Shaping a nanobody against a Bacillales PRD domain-containing protein

We start with a nanobody of 123 residues, modelled with all three of its binding loops, the CDRs, resting against a largely helical surface. That surface belongs to our target, a PRD domain-containing protein from Bacillales. Nothing here is measured: every structure and every change in binding is computed.

The target sequence, possibly one domain of the protein: MEGKVQELYRKSENYELCVEVMQFTENLLRQEHIQTTDAQKLSLLSHLSAMVYRSTHKERIEPIDKHLFQEVSKQSIEMAEKVCNRLTDLHEDEKYLLSIHFETAKMKD

The starting binder: EVQLVESGGGLVQPGGSLRLSCAASGFSFSDYFMSWVRQAPGKGLEWIGTINLGGLKIYNPSLKSLVTISRDNSKNTLYLQMNSLRAEDTATYYCAAQLGSLFEPLYFDDAYWGQGTTVTVSS

We number each chain sequentially, without an antibody numbering scheme. In the binder's CDR3, Leu99 lies against target Leu42 and Ser46, the Gly100 backbone hydrogen-bonds to target His47 and His101, and Phe108 meets target Lys11 and Ala50. In CDR2, Asn52 hydrogen-bonds to target Thr104, while Leu53 covers target Ala39 and Gln40. CDR1 sets Phe33 against target His101, and the framework leans on target Leu68. Each trial makes replacements in the binder and is compared with the current lead, the best design so far.

1. Under Phe29→Ile + Ser101→Glu, the predicted affinity moves upward. Ser101 in CDR3 only grazes target His47, whereas the longer glutamate lies along His47 and Ala50 and forms a salt bridge with Arg54. Position 29 in CDR1 makes no lasting contact either way, so the glutamate is the likelier cause, though it is not tested alone. We carry both replacements forward.

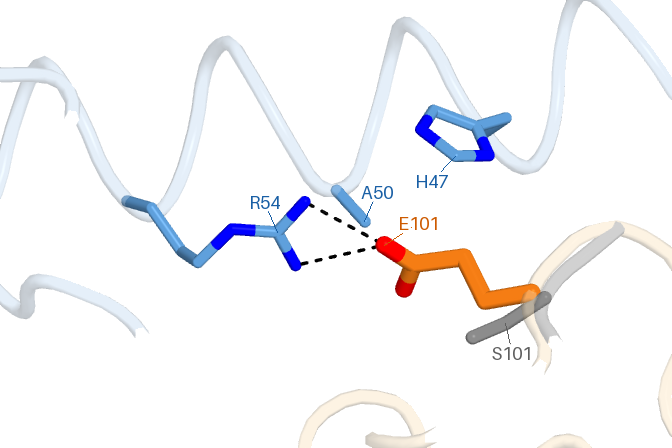
Ser101→Glu, with the old side chain in gray, the new one in orange, and target His47, Ala50 and Arg54 in blue. Throughout, dashed lines are the polar contacts of just the one model drawn; the text follows the consensus of the predictions, so the two can differ.

2. With Leu99→Asp + Phe108→His, the binder is predicted to bind far less avidly. Aspartate keeps the backbone hydrogen bond to target Ser43 but gives up leucine's packing against Leu42 and Ser46. Histidine hydrogen-bonds to target Arg54, where phenylalanine in the current lead spreads over Lys11, Ser49, Ala50 and Tyr53. New polar contacts apparently cannot repay so much lost packing, and we keep the current lead.

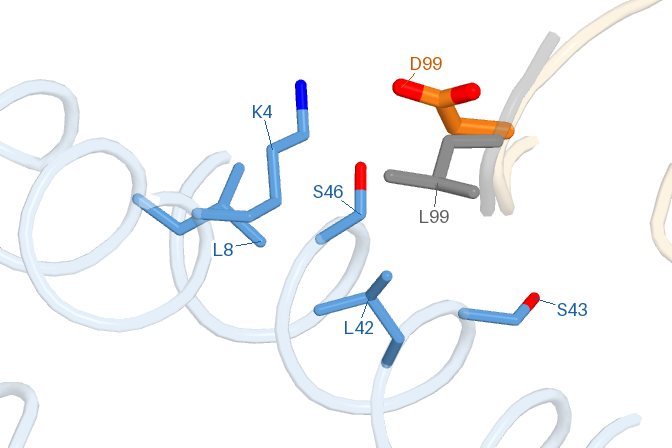
Leu99→Asp beside target Leu42, Ser43 and Ser46.

3. With Leu53→Trp + Phe108→Asp applied, computed binding is greatly reduced. Tryptophan leaves target Ala39, reaches His101 and Thr104, and hydrogen-bonds to Ser43. Aspartate trades the phenyl ring's broad contact for a salt bridge with target Lys11. Losing that ring may be the cost, although the bulk at binder position 53 could also contribute.

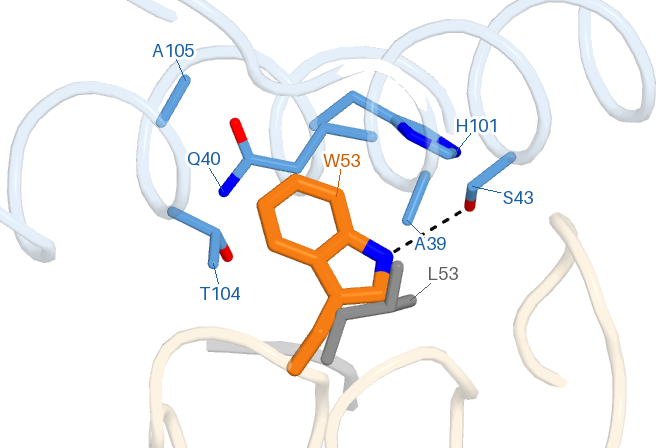
Leu53→Trp among target Ala39, Gln40, Ser43, His101 and Thr104.

4. Should Gly54→His + Glu104→Phe be made, recognition of the target is expected to deteriorate. Gly54 in CDR2 only skims the surface, while histidine settles against target Gln40 and Thr104 and hydrogen-bonds to the former. In CDR3, position 104 goes from no stable contact to brushing target Ile61. Binder Leu53 loses target Ser43, so perhaps the histidine crowds its neighbor.

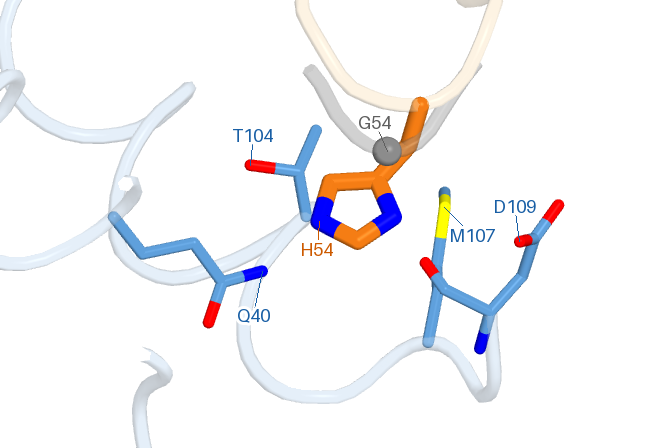
Gly54→His near target Gln40, Thr104, Met107 and Asp109.

5. Grafting Leu53→His + Leu99→Gly onto the current lead loosens its modelled grip. Histidine exchanges target Ala39 for Thr104 and hydrogen-bonds to Ser43. Glycine has no side chain to lay against target Leu42 and Ser46, and the backbone bond to Ser43 goes too. As in trial 2, we can suspect the missing Leu99, without clearing its partner.

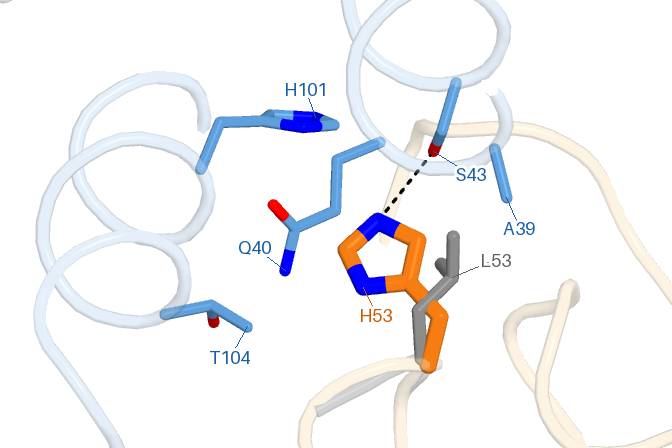
Leu53→His with target Ala39, Gln40, Ser43 and Thr104.

6. Under Gly100→Leu + Glu104→Tyr, the predicted affinity drops sharply. Leucine touches target His47, but glycine's backbone hydrogen bonds to His47 and His101 disappear, and binder Phe33, Leu53 and Ile58 all lose some packing. Position 104 holds no contact before or after. A side chain at position 100 plausibly keeps the backbone from coming close enough to bond.

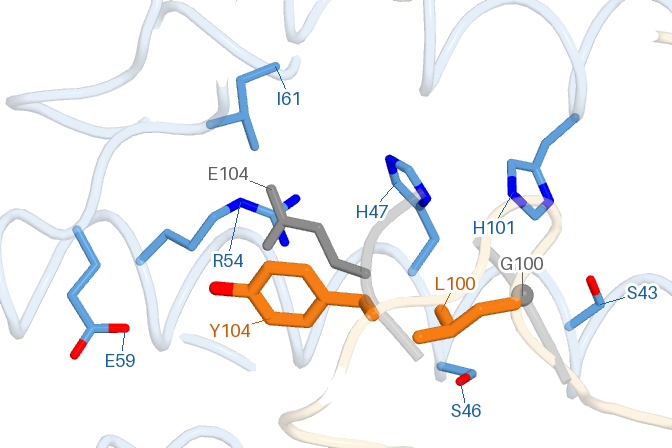
Gly100→Leu + Glu104→Tyr with target His47, Arg54, Ile61 and His101.

7. With Phe33→Ser + Phe108→Val, the binder may well bind much less avidly, according to the prediction. Serine loses the ring's contacts with target Ile100 and His101, valine holds none of the patch around target Ala50, and the whole binder shifts. The smaller side chains seem unable to brace it in place, though we cannot divide the blame.

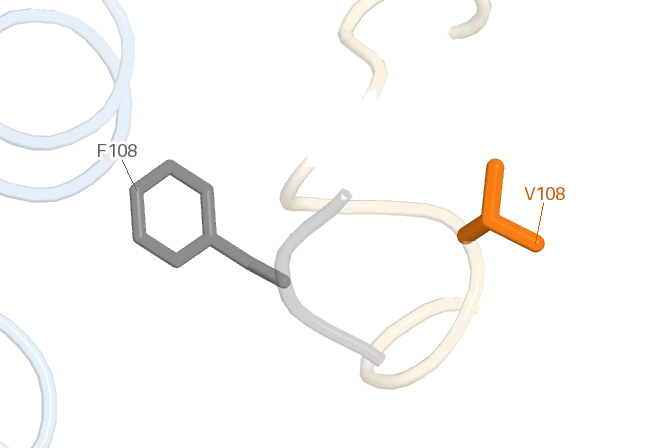
Phe108→Val, with the old binder laid onto the new pose and no target residue near enough to draw.

8. With Gly55→Asn + Leu99→Lys applied, predicted binding is severely reduced. In the current lead, Gly55 in CDR2 brushes target Met107 and Leu99 rests on target Leu42 and Ser46. The variant cannot be placed reliably, so we have no new contacts to read. A charge on leucine's packing site is one possible reason.

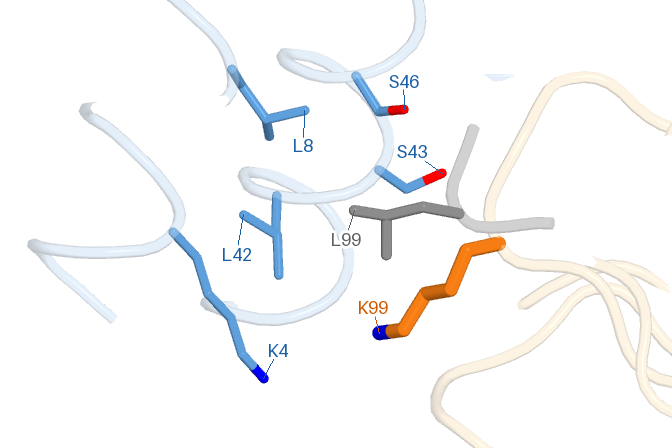
Leu99→Lys with target Lys4, Leu8, Leu42 and Ser46.

9. Should Asn52→Ser + Pro105→Leu be made, recognition is predicted to improve. Serine keeps asparagine's hydrogen bond and packing with target Thr104 in less space. In CDR3, leucine reaches target Leu97, a good hydrophobic match, where proline has no stable partner. Binder Leu56 and Leu99 also gain packing, against target Glu103 and Ser43 respectively. Either replacement could be responsible, and both enter the current lead.

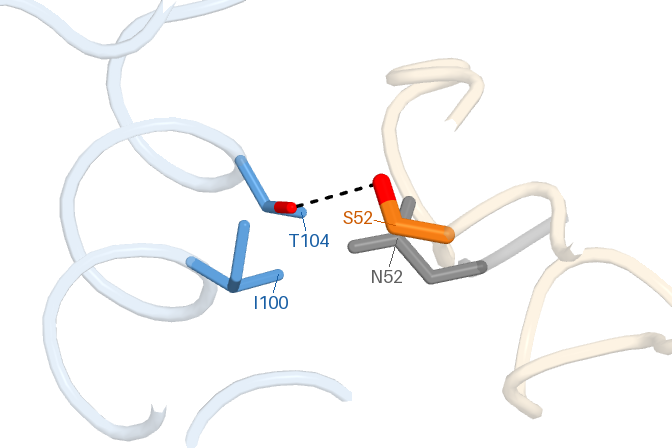
Asn52→Ser beside target Ile100 and Thr104.

10. Grafting Phe33→Leu + Gly54→Ala onto the current lead improves its computed grip. Leucine gives up the ring's contacts with target Ile100 and His101, so these appear dispensable here. Alanine turns glycine's glancing approach to target Thr104 into real packing, suggesting that a methyl group fits where the histidine of trial 4 may be too large. We keep both replacements.

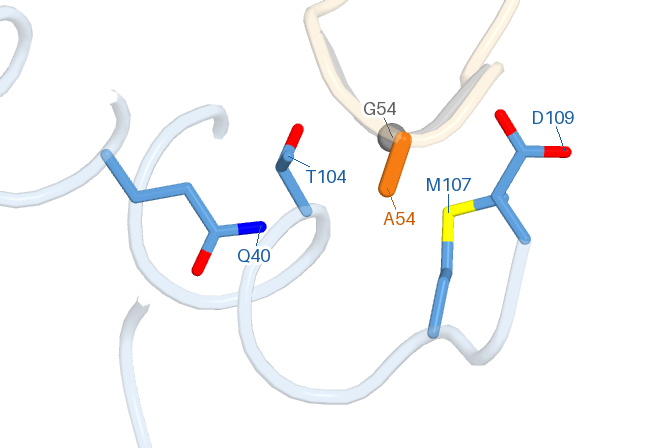
Gly54→Ala near target Gln40, Thr104, Met107 and Asp109.

11. Under Gly55→Glu + Gly100→Lys, the expected affinity falls steeply. No trustworthy arrangement of the complex emerges, so contacts cannot tell us why. Both glycines give way to long, charged side chains, and trial 6 suggests that the close backbone approach to target His47 and His101 is vulnerable.

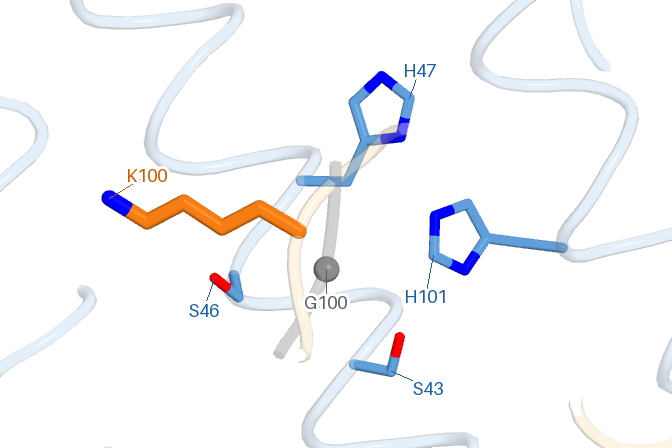
Gly100→Lys with target Ser43, Ser46, His47 and His101.

12. With Ile58→Leu + Tyr107→Pro, the binder is predicted to bind much as before. In CDR2, leucine keeps isoleucine's contact with target Ile100 but lets go of Leu68. Position 107 in CDR3 has no lasting partner in either form, which may explain its tolerance. The current lead stays.

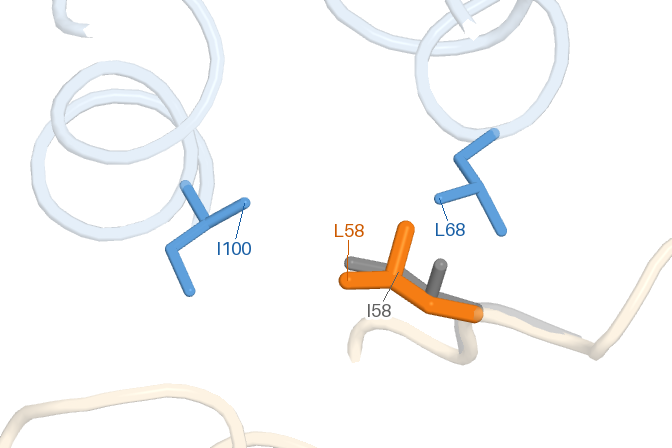
Ile58→Leu beside target Leu68 and Ile100.

13. With Leu53→Ile + Leu99→Tyr applied, modelled binding is greatly reduced. The original leucines cover a helical stretch of the target from Ala39 to Ser46, and the variant's placement is too uncertain to interpret. Isoleucine branches nearer the backbone and tyrosine is larger, so shape may matter here as well as hydrophobicity.

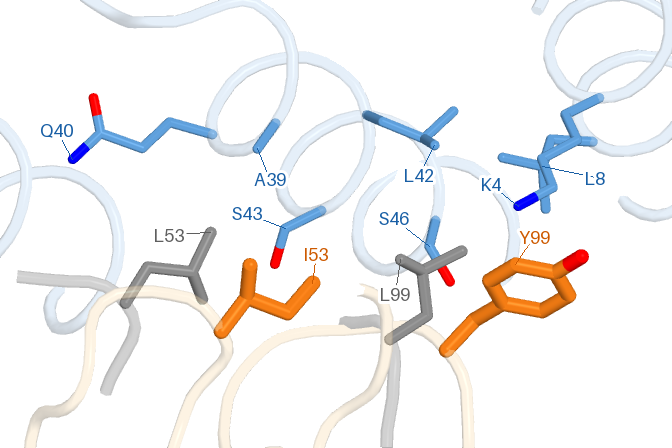
Leu53→Ile + Leu99→Tyr with target Ala39, Gln40, Leu42, Ser43 and Ser46.

14. Should Glu104→Leu + Leu106→Gly be made, recognition is expected to continue essentially unaltered. Position 104 loses a faint touch on target Ser46, and position 106 engages the target in neither form. Binder Leu102 also slips off target Ile100 at no evident cost. We adopt neither replacement.

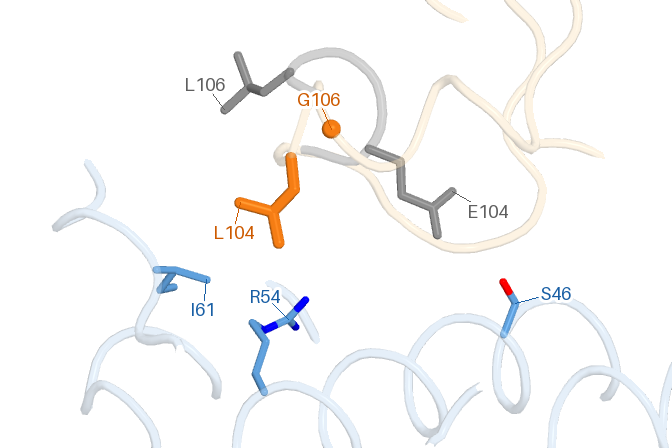
Glu104→Leu + Leu106→Gly with target Ser46, Arg54 and Ile61.

15. Grafting Glu101→Leu + Glu104→Gln onto the current lead greatly loosens its predicted grip. Leucine keeps target His47 and finds Leu97 and Ile100, but cannot form the salt bridge to Arg54. Nearby, binder Gly100 loses its bond to target His47, and binder Leu99 sheds packing. Since position 104 gives up only a marginal contact, we infer that Glu101 helps hold this loop in position.

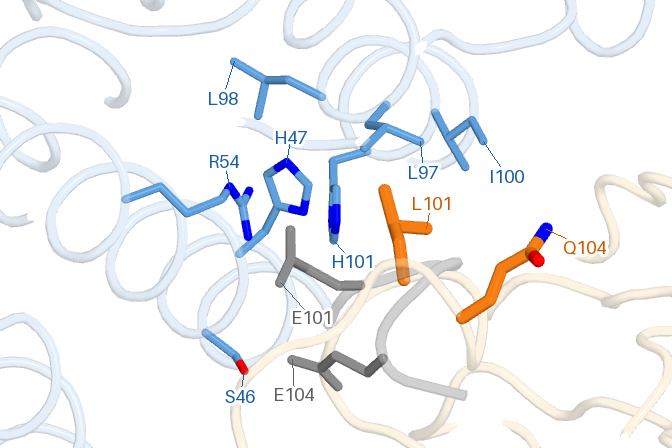
Glu101→Leu + Glu104→Gln with target His47, Arg54, Leu97 and Ile100.

16. Under Ile58→Leu + Glu104→Leu, the computed affinity hardly moves. Position 58 eases from packing against target Leu68 and Ile100 to merely grazing that patch, and position 104 shifts its light touch from target Ser46 to Leu68. Snug packing by binder Ile58 seems optional, but we have no gain to keep.

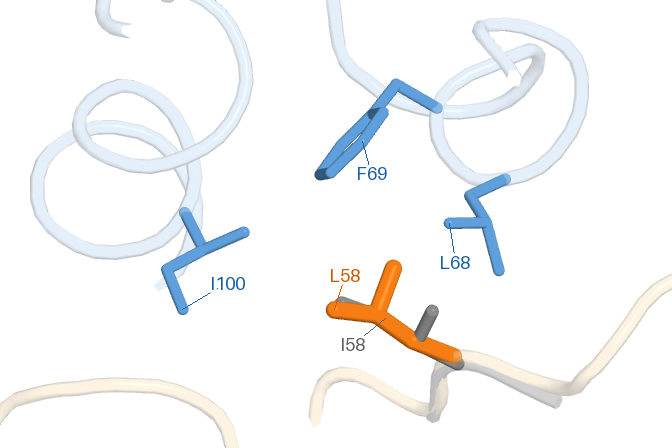
Ile58→Leu near target Leu68, Phe69 and Ile100.

17. With Glu104→Leu + Tyr107→Pro, the binder is expected to bind about as avidly as before. Leucine again brushes target Leu68 in place of Ser46, and proline, like tyrosine, finds no stable partner. Both positions look peripheral, and the current lead stands.

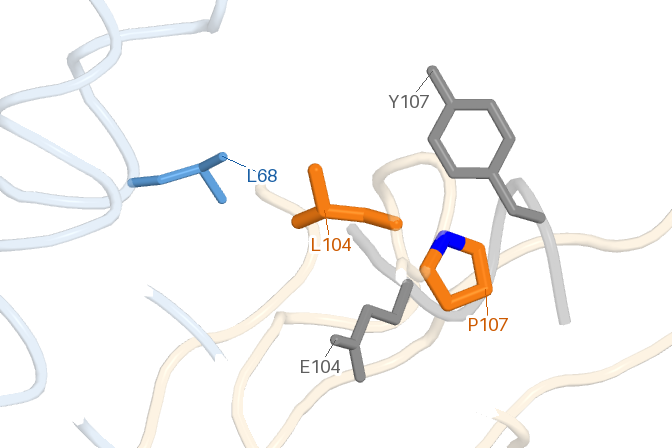
Glu104→Leu + Tyr107→Pro near target Leu68, with the old binder laid onto the new pose.

18. With Ile58→Leu + Phe103→Leu applied, predicted binding is roughly maintained. Position 58 retains target Ile100 but not Leu68, and position 103 in CDR3 loses its hold on target Leu97. The contacts do not explain why these losses cost so little. Neither replacement goes forward.

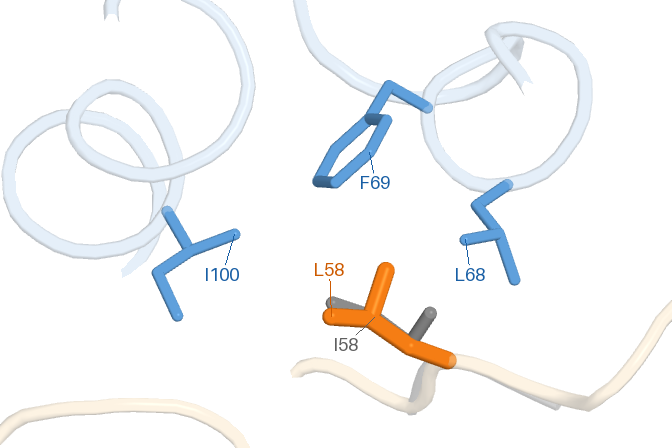
Ile58→Leu with target Leu68, Phe69 and Ile100.

19. Should Gly100→Asn + Glu101→Leu be made, recognition is predicted to deteriorate. Asparagine lies against target Ser46 and His47 and hydrogen-bonds to Ser46, but glycine's backbone bonds are gone. Leucine forfeits the salt bridge to target Arg54 and only skims Leu97 and Ile100. The new hydrogen bond may cushion the loss, which is milder than in trial 15.

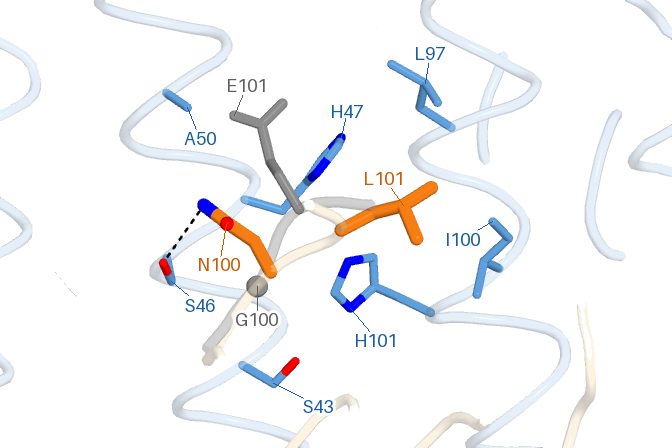
Gly100→Asn + Glu101→Leu with target Ser46, His47, Leu97, Ile100 and His101.

Our best design is therefore the lead from trial 10, carrying Phe29→Ile + Phe33→Leu + Asn52→Ser + Gly54→Ala + Ser101→Glu + Pro105→Leu. It is predicted to bind far better than the starting design, with a confidently modelled interface.

Its sequence is: EVQLVESGGGLVQPGGSLRLSCAASGFSISDYLMSWVRQAPGKGLEWIGTISLAGLKIYNPSLKSLVTISRDNSKNTLYLQMNSLRAEDTATYYCAAQLGELFELLYFDDAYWGQGTTVTVSS

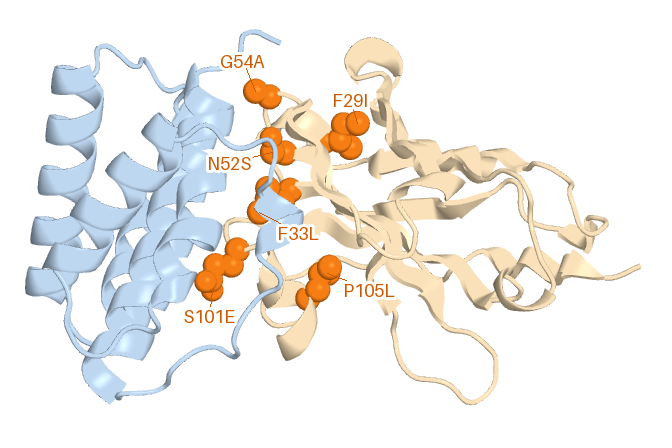
The whole final complex, with the target in pale blue, the binder in pale orange, and side chains that differ from the start as orange spheres.

So what does this target want? Remembering that every replacement comes paired with another, the predictions favor a CDR3 core of Leu99, Gly100 and Glu101. That means an aliphatic side chain against target Leu42 and Ser46, a bare backbone bonding to target His47 and His101, and an acid facing target Arg54. In CDR2, they favor Leu53 flanked by small residues, Ser52 and Ala54, against target Thr104. They also favor keeping binder Leu105 and Phe108, although neither shows a firm contact in the final model, so their roles remain uncertain.

Binder positions 58, 103, 104, 106 and 107 accept some replacements with little predicted effect. The designs to avoid are those that put a side chain at position 100, remove the acid at 101, add bulk at 54, or trade the leucines at 53 and 99 or the ring at 108 for polar or differently shaped residues.